# Designing a minibinder against an HTH luxR-type domain

The target is an HTH luxR-type domain-containing protein from the Terrabacteria group.

Target sequence: MRGTVEGQSFVDPNVAGKLLSGYAAVSAPQPTATHYHLSEREGDILRLLAQGLSNADIAAQLFLTEGTVRNYTSEIFKKLGVSDRTQAAVVALKFGLVEI

Starting binder sequence: PSSKEKAKLIRAFKQIVELYLEKGEDPDDIVDEVLKENGIEDEKLIKIFKVMVRIMKTAVEEGEDGFAEDYVKDFEELLDAA

In silico complex, binder last:
């Protein structure tokens, strides 16, 4: 298995999130939502998540089911390289993916 | 924020985590008093603090298990970027 496939790296998602944050802070412009390949809907959900809304609250606001929101948040965490909503919010606020 | 201001914010956040996770107090009821007691007056930093407290509360209520030190570490990481 090559470690050189575009957009694929076999780094622990939690470690990858930490490395990207450190790298961005030291040497490069802040990451964007496009950098993480977030869809418009994923960005909307991340924004609400970073405001502290529960899955039930997000589902109600976006006219989705809680199950659908959980699926979106799981994909968002994967794309950000994080494991939970607290880590996702840190990445989002730290890199200006959302504003408060 | 300055190193001194970061230290105050981290101390305040640790107090919230302890009161919530160990004593069962609602963070929403105590956050203003804890900020005041720790001399935190910067409106932007207060807003960031309150958002992180709310996110922690939501994570706990959603059943996302986390240890106190993990929440504190995440808050420290955010402050280092600010």
């Amino acid at each position: 298995m090559r470690g050189t496939v575009e957009g694929q790296s076999f780094v622990d998602p939690n470690v990858a999130g930490k490395l990207l944050s450190g790298y961005a802070a030291v040497s490069a412009p802040q990451p964007t939502a496009t950098h993480y390949h977030l869809s418009e809907r994923e960005g909307d959900i991340l924004r609400l998540l970073a405001q502290g809304l529960s899955n039930a609250d997000i589902a109600a606001q976006l006219f989705l089911t809680e199950g659908t929101v959980r699926n979106y948040t799981s994909e968002i965490f994967k794309k950000l390289g994080v494991s939970d909503r607290t880590q996702a919010a840190v990445v989002a606020l730290k890199f200006g993916l959302v504003e408060i | 924020p300055s190193s001194k201001e970061k230290a105050k914010l981290i101390r305040a956040f640790k107090q919230i985590v302890e009161l919530y996770l160990e004593k069962g107090e609602d963070p929403d009821d105590i956050v203003d008093e804890v900020l005041k007691e720790n001399g935190i007056e910067d409106e932007k930093l207060i807003k960031i603090f309150k958002v992180m407290v709310r996110i922690m509360k939501t994570a706990v209520e959603e059943g996302e298990d986390g240890f106190a030190e993990d929440y504190v570490k995440d808050f420290e990481e955010l402050l280092d970027a600010a």

All structures and binding effects described here are computed, and none is measured.

## The third and fourth helices and their connecting loop

Trial 1 makes K47Y in the binder's third helix, where Lys47 rests against target Ile100 and hydrogen-bonds to its backbone. With K47Y in place, predicted binding falls sharply. Tyr47 still touches Ile100, but the hydrogen bond is gone and the binder shifts. A rigid, neutral ring may be a poor substitute for a flexible positive side chain here. Lys47 stays.

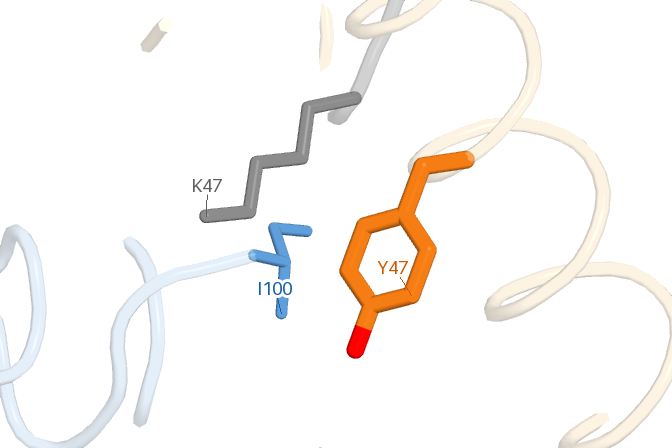
K47Y beside target Ile100, with the old side chain in gray, the new one in orange and target residues in blue. Throughout, dashed lines are the polar contacts of just the one model drawn; the text follows the consensus of the predictions, so the two can differ.

Trial 2 makes E62W near the end of that helix. Glu62 lies against target Ser54 and Asn55, hydrogen-bonding to the latter's backbone. When E62W is applied, contact with the target should weaken greatly. Trp62 touches only Asn55, the binder moves, and its Glu77 loses a salt bridge to target Lys94. The indole is probably too bulky for this site, and Glu62 stays.

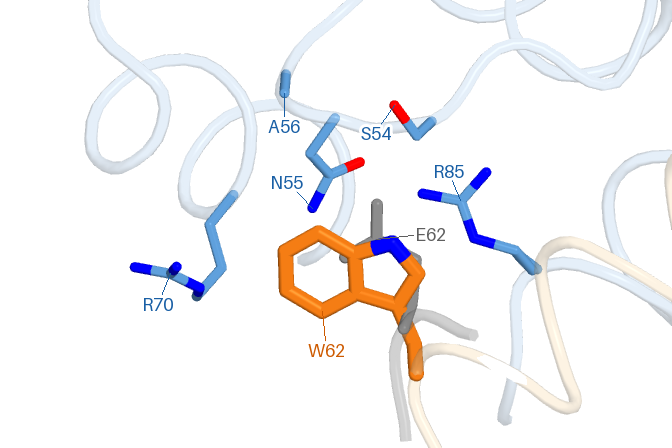
E62W with target Ser54, Asn55 and Arg85.

Trial 3 makes D74L in the fourth helix, where Asp74 touches target Thr86 and sits near the similarly charged target Asp84. D74L: a better binder, by prediction. Leu74 keeps the Thr86 contact and reaches target Val90. Relief of charge repulsion and added hydrophobic packing are both plausible causes. This becomes the best design so far.

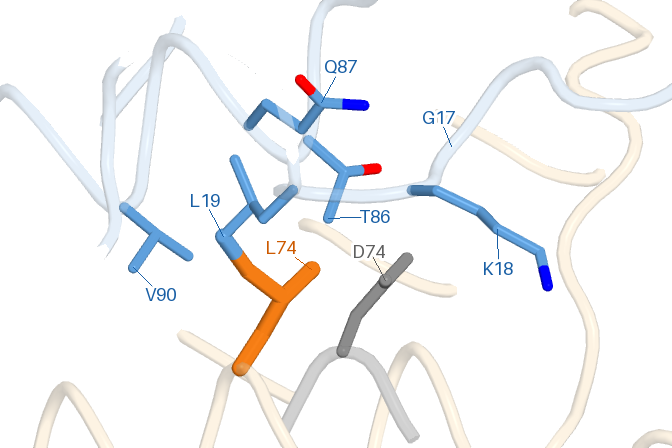
D74L with target Thr86, Gln87 and Val90.

Trial 4 makes F67Y in the loop between these helices. Phe67 has no lasting contact with the target. With F67Y in place, computed binding stays about level. Tyr67 makes no lasting contact either, so its hydroxyl apparently has little to offer. The change is not kept.

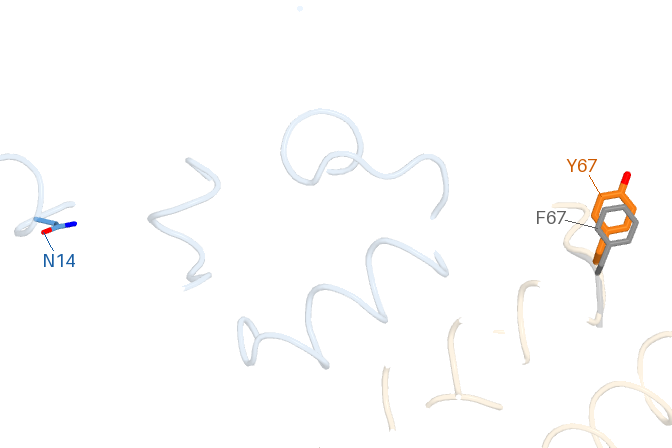
F67Y with target Asn14.

Trial 5 combines V51E, D65L and L74M. Val51, in the third helix, touches target Ile100; Asp65, in the loop, has no stable target partner; Leu74 meets target Thr86 and Val90. When these changes are applied, binding should weaken. Glu51 adds target Gln51 to its contacts, Met74 adds target Gln87, and Leu65 stays unengaged. A carboxylate beside hydrophobic Ile100 may be costly, though no single change can be blamed. All three are dropped.

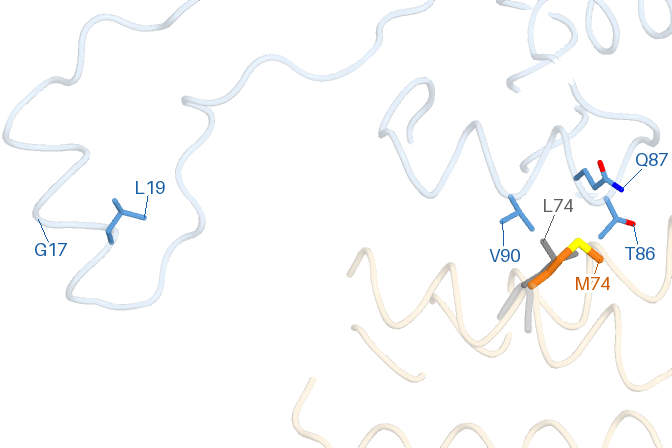
L74M with target Thr86, Gln87 and Val90.

Trial 6 makes E62M. In the best design so far, Glu62 contacts target Ser54 and Asn55 and forms a salt bridge with target Arg85. E62M: essentially no change in predicted binding. Met62 lies against all three without the polar bonds. Packing by a slender chain seems able to replace those bonds, which suggests that tryptophan's problem is shape. Glu62 is retained.

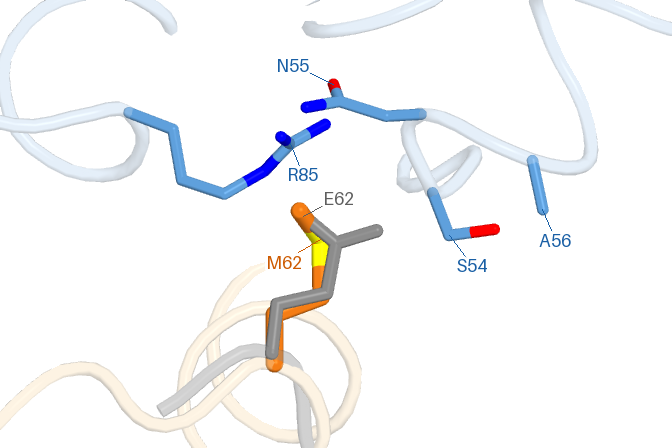
E62M with target Ser54, Asn55 and Arg85.

Trial 7 combines T58S, F67L and A81W. Thr58, in the third helix, hydrogen-bonds to the backbone of target Gly52 and touches target Ser54. Phe67 has no regular target contact, and Ala81, in the fourth helix, meets target Lys94. With these changes in place, modelled binding falls steeply. Ser58 only grazes the target, Leu67 remains unengaged, and Trp81 touches Lys94 and hydrogen-bonds to its backbone. Losing threonine's methyl may loosen the fit at Gly52, but the large tryptophan could also contribute. The set is discarded.

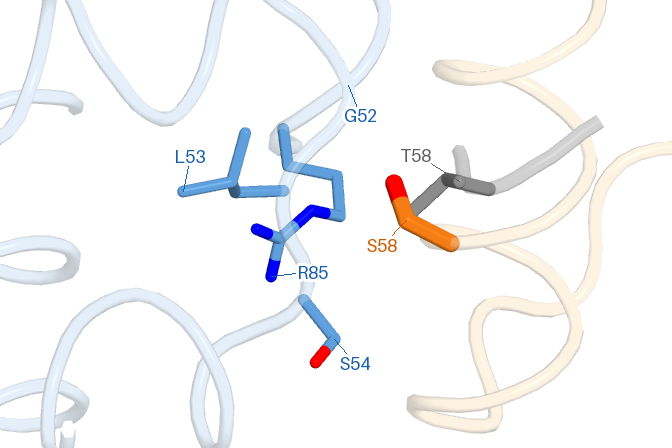
T58S with target Gly52, Leu53, Ser54 and Arg85.

Trial 8 combines R54K, A59G and E64D. In the third helix, Arg54 touches target Gly52 and Ala59 touches target Arg85. Glu64, in the loop, hydrogen-bonds to target Thr86 while pressing against the negative target Asp84. When these changes are applied, contact with the target should strengthen. Lys54 keeps the Gly52 contact, Gly59 hardly reaches the target, and Asp64 settles against Arg85 as the binder shifts. Smaller side chains may permit a better seating, although binder Asp65 now approaches Asp84 and the individual effects cannot be separated. All three join D74L in the best design so far.

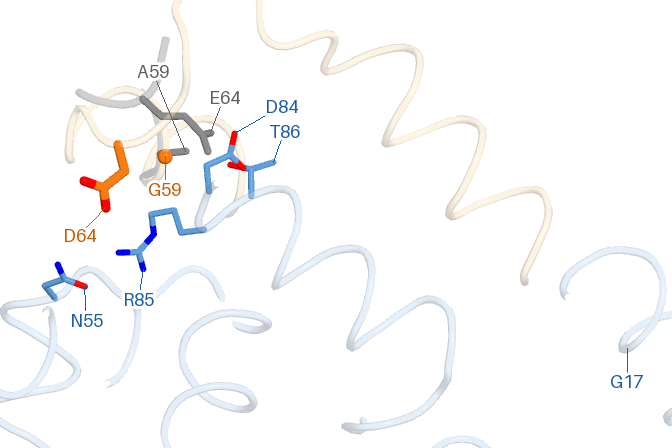
E64D and A59G with target Asp84, Arg85 and Thr86.

## Facing target Val90, Lys94 and Ile100

Trial 9 makes A81L near the binder's C-terminus, where Ala81 sits against target Lys94. A81L: a worse binder, as modelled. Leu81 touches the same residue and gains no other, while the distant binder Glu62 loses its salt bridge. Extra bulk may disturb how the fourth helix sits. Ala81 stays.

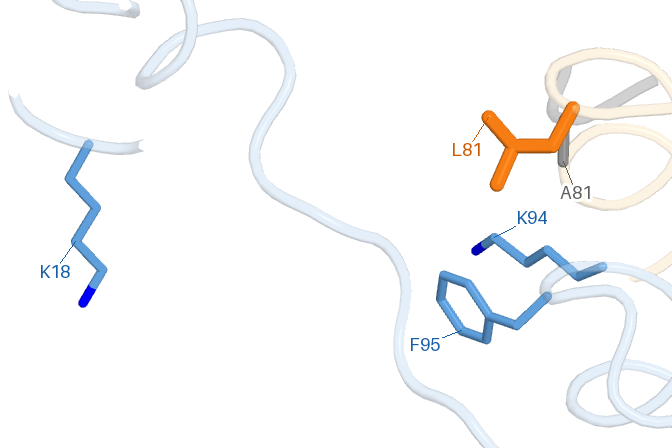
A81L with target Lys18, Lys94 and Phe95.

Trial 10 makes I48L in the third helix, where Ile48 has no persistent target contact. With I48L in place, expected binding stays roughly level. Leu48 has none either, although binder Leu78 picks up target Lys94. A conservative swap outside the contact surface probably matters little, and it is not kept.

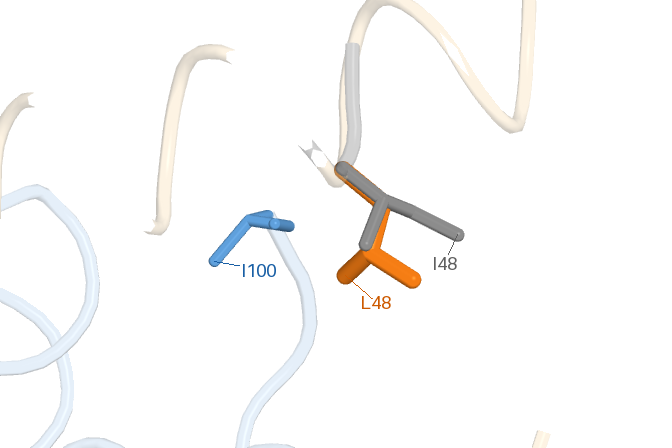
I48L with target Ile100.

Trial 11 makes M52L one turn along, where Met52 leans on target Val90. When M52L is applied, binding should weaken. Leu52 only brushes target Val90 and Leu93. The binder's loop gains hydrogen bonds, while its Glu62 loses the salt bridge. The shorter, branched leucine likely lacks methionine's reach to this hydrophobic patch, and Met52 stays.

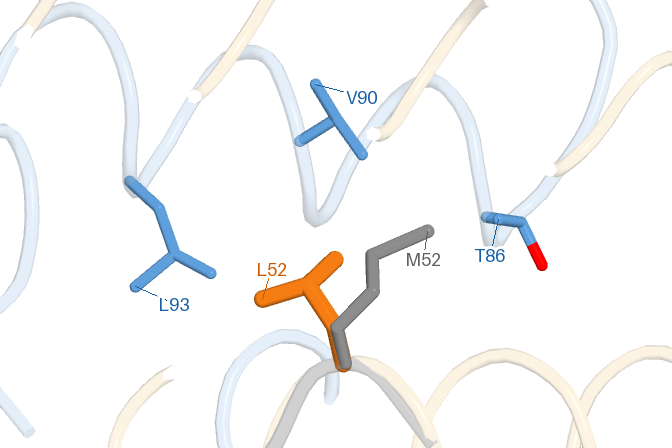
M52L with target Thr86, Val90 and Leu93.

## Around target Asp84 to Gln87

Trial 12 makes G66Y in the loop, where Gly66 scarcely meets target Asp84. G66Y: no appreciable change in computed binding. Tyr66 hydrogen-bonds to target Asp84 and Gln87 and lies against target Thr86. Meanwhile binder Glu62 loses interactions with target Ser54, Asn55 and Arg85, and binder Asp64 nears Asp84. Gains and losses may cancel. Gly66 is retained.

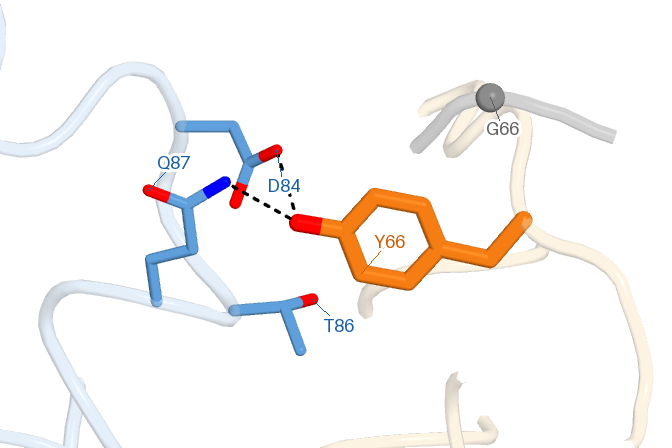
G66Y with target Asp84, Thr86 and Gln87, the old binder overlaid on the new pose.

Trial 13 combines D64Y, E77Q and A81Q. Asp64 touches target Arg85; in the fourth helix, Glu77 forms a salt bridge with target Lys94, which Ala81 also touches. With these changes in place, predicted binding falls a long way. Tyr64 still meets Arg85, Gln77 hydrogen-bonds to Lys94 through its own backbone, and Gln81 loses contact. Removing negative charges beside two positive target residues is a plausible cause, though position 81 may share the blame. None is kept.

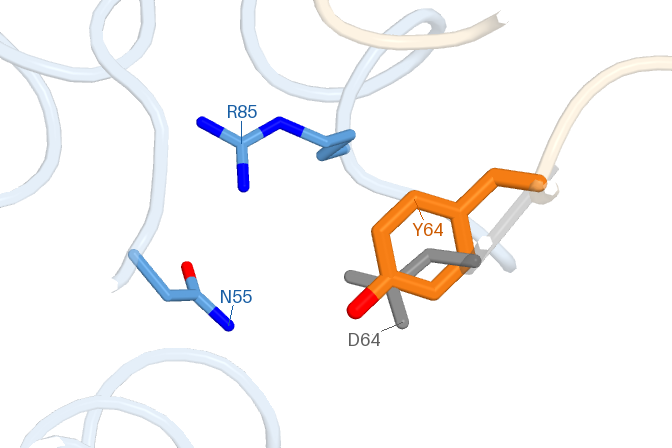
D64Y with target Asn55 and Arg85.

Trial 14 makes L74T. Leu74 now rests on target Gln87 and Val90. When L74T is applied, contact with the target should weaken. Thr74 touches both plus target Thr86, but the binder shifts, its Lys47 losing the hydrogen bond to target Ile100 and its Thr58 the packing against target Gly52. Like aspartate, threonine may be too short and polar to fill this site well. Leu74 stays.

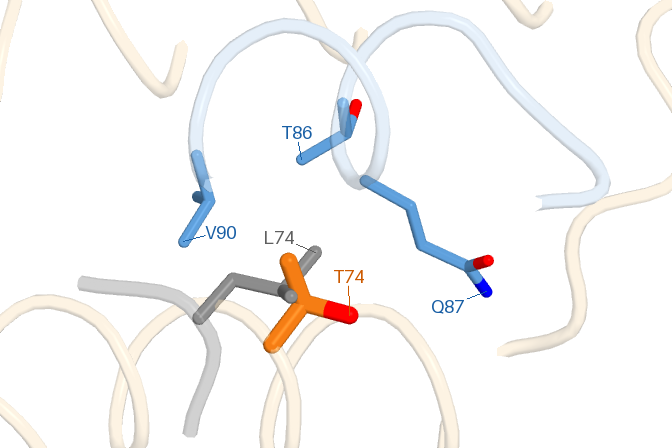
L74T with target Thr86, Gln87 and Val90.

## Helix positions toward target Ile100, Gly52 and Thr86

Trial 15 makes K44Y early in the third helix, where Lys44 has no consistent target partner. K44Y: about the same predicted binding. Tyr44 finds no partner either. Binder Val51 and Asp64 lose their packing against the target, apparently at little cost. Position 44 probably lies outside the interface, and the change is set aside.

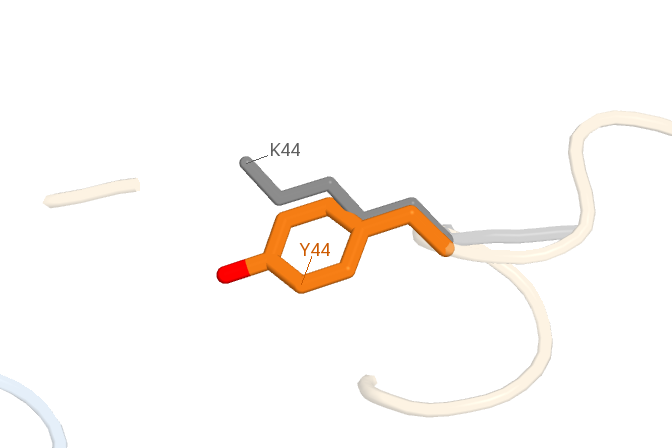
K44Y, with no target residue near enough to be drawn.

Trial 16 combines A12G, K47R and I48L. Ala12, in the first helix, and Ile48 have no lasting target contact, while Lys47 touches and hydrogen-bonds to target Ile100. With these changes in place, modelled binding stays about level. Gly12 remains unengaged, and Arg47 and Leu48 only skim Ile100. The hydrogen bond thus looks dispensable, so tyrosine's effect at position 47 may owe more to shape or lost charge. The set is not kept.

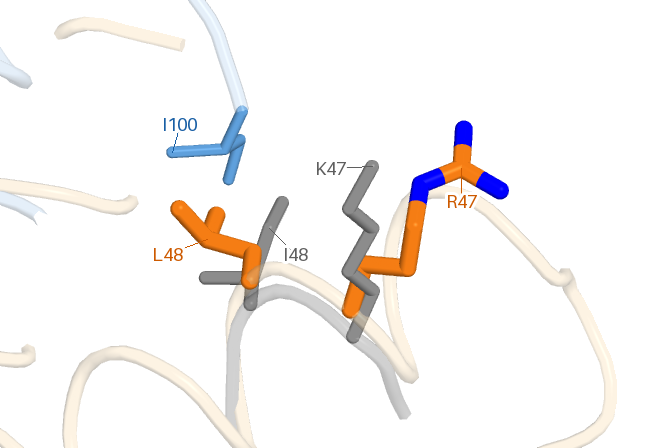
K47R and I48L with target Ile100.

Trial 17 makes K54H in the third helix, where Lys54 lies against target Gly52. When K54H is applied, binding should weaken. His54 keeps that contact and adds a hydrogen bond to the Gly52 backbone, so the contacts do not explain the loss. Lys54 stays.

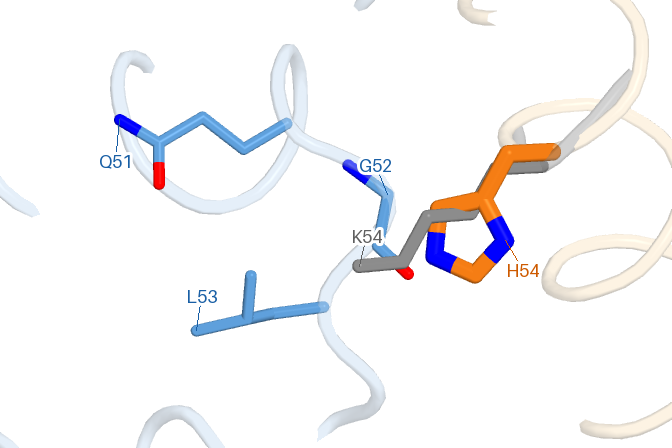
K54H with target Gln51, Gly52 and Leu53.

Trial 18 makes Y71T in the fourth helix, where Tyr71 rests on target Thr86. Y71T: a much worse binder, by prediction. Thr71 hardly reaches Thr86, and binder Glu62 loses its polar bonds to target Asn55 and Arg85. The aromatic ring probably fills space at the interface and may also brace the neighbouring loop. Tyr71 stays.

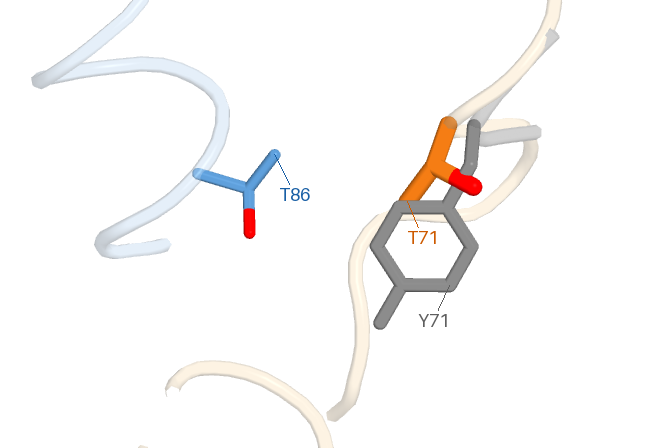
Y71T with target Thr86.

## The interface as a whole

The best design overall comes from trial 8. It carries R54K, A59G, E64D and D74L, has a confidently modelled interface, and is predicted to bind better than the starting design.

Final binder sequence: PSSKEKAKLIRAFKQIVELYLEKGEDPDDIVDEVLKENGIEDEKLIKIFKVMVKIMKTGVEEGDDGFAEDYVKLFEELLDAA

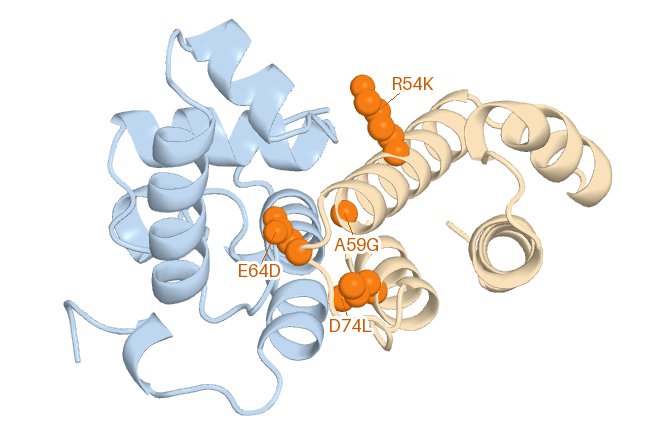
The final complex, with the target in pale blue, the binder in pale orange and side chains that differ from the start as orange spheres.

The predictions favor a hydrophobic centre over target Thr86 and Val90: a long methionine at binder position 52, an aromatic tyrosine at 71 and leucine at 74. Shorter or more polar alternatives tried there fare worse. Binder Ile55 adjoins this group, touching target Ala50, Thr86 and Ala89, but is never varied.

Around that centre, they favor a flexible positive residue at binder position 47 by target Ile100, lysine over histidine at 54, a slender glutamate or methionine at 62, and a small alanine at 81. Binder Thr58 against target Gly52, Gly59 and Asp64 near target Arg85, and Glu77 opposite target Lys94 also look useful, though that evidence comes from combined changes.

The predictions argue against large rings at binder positions 47 and 62, added bulk at 81, and an acidic residue at 74 near target Asp84. They show no gain from the changes tried at the peripheral positions 44, 48 and 67. Extra hydrogen bonds at 54 and 66 bring no predicted improvement either, so side chains that fit the target's surface appear to matter more than added polar contacts.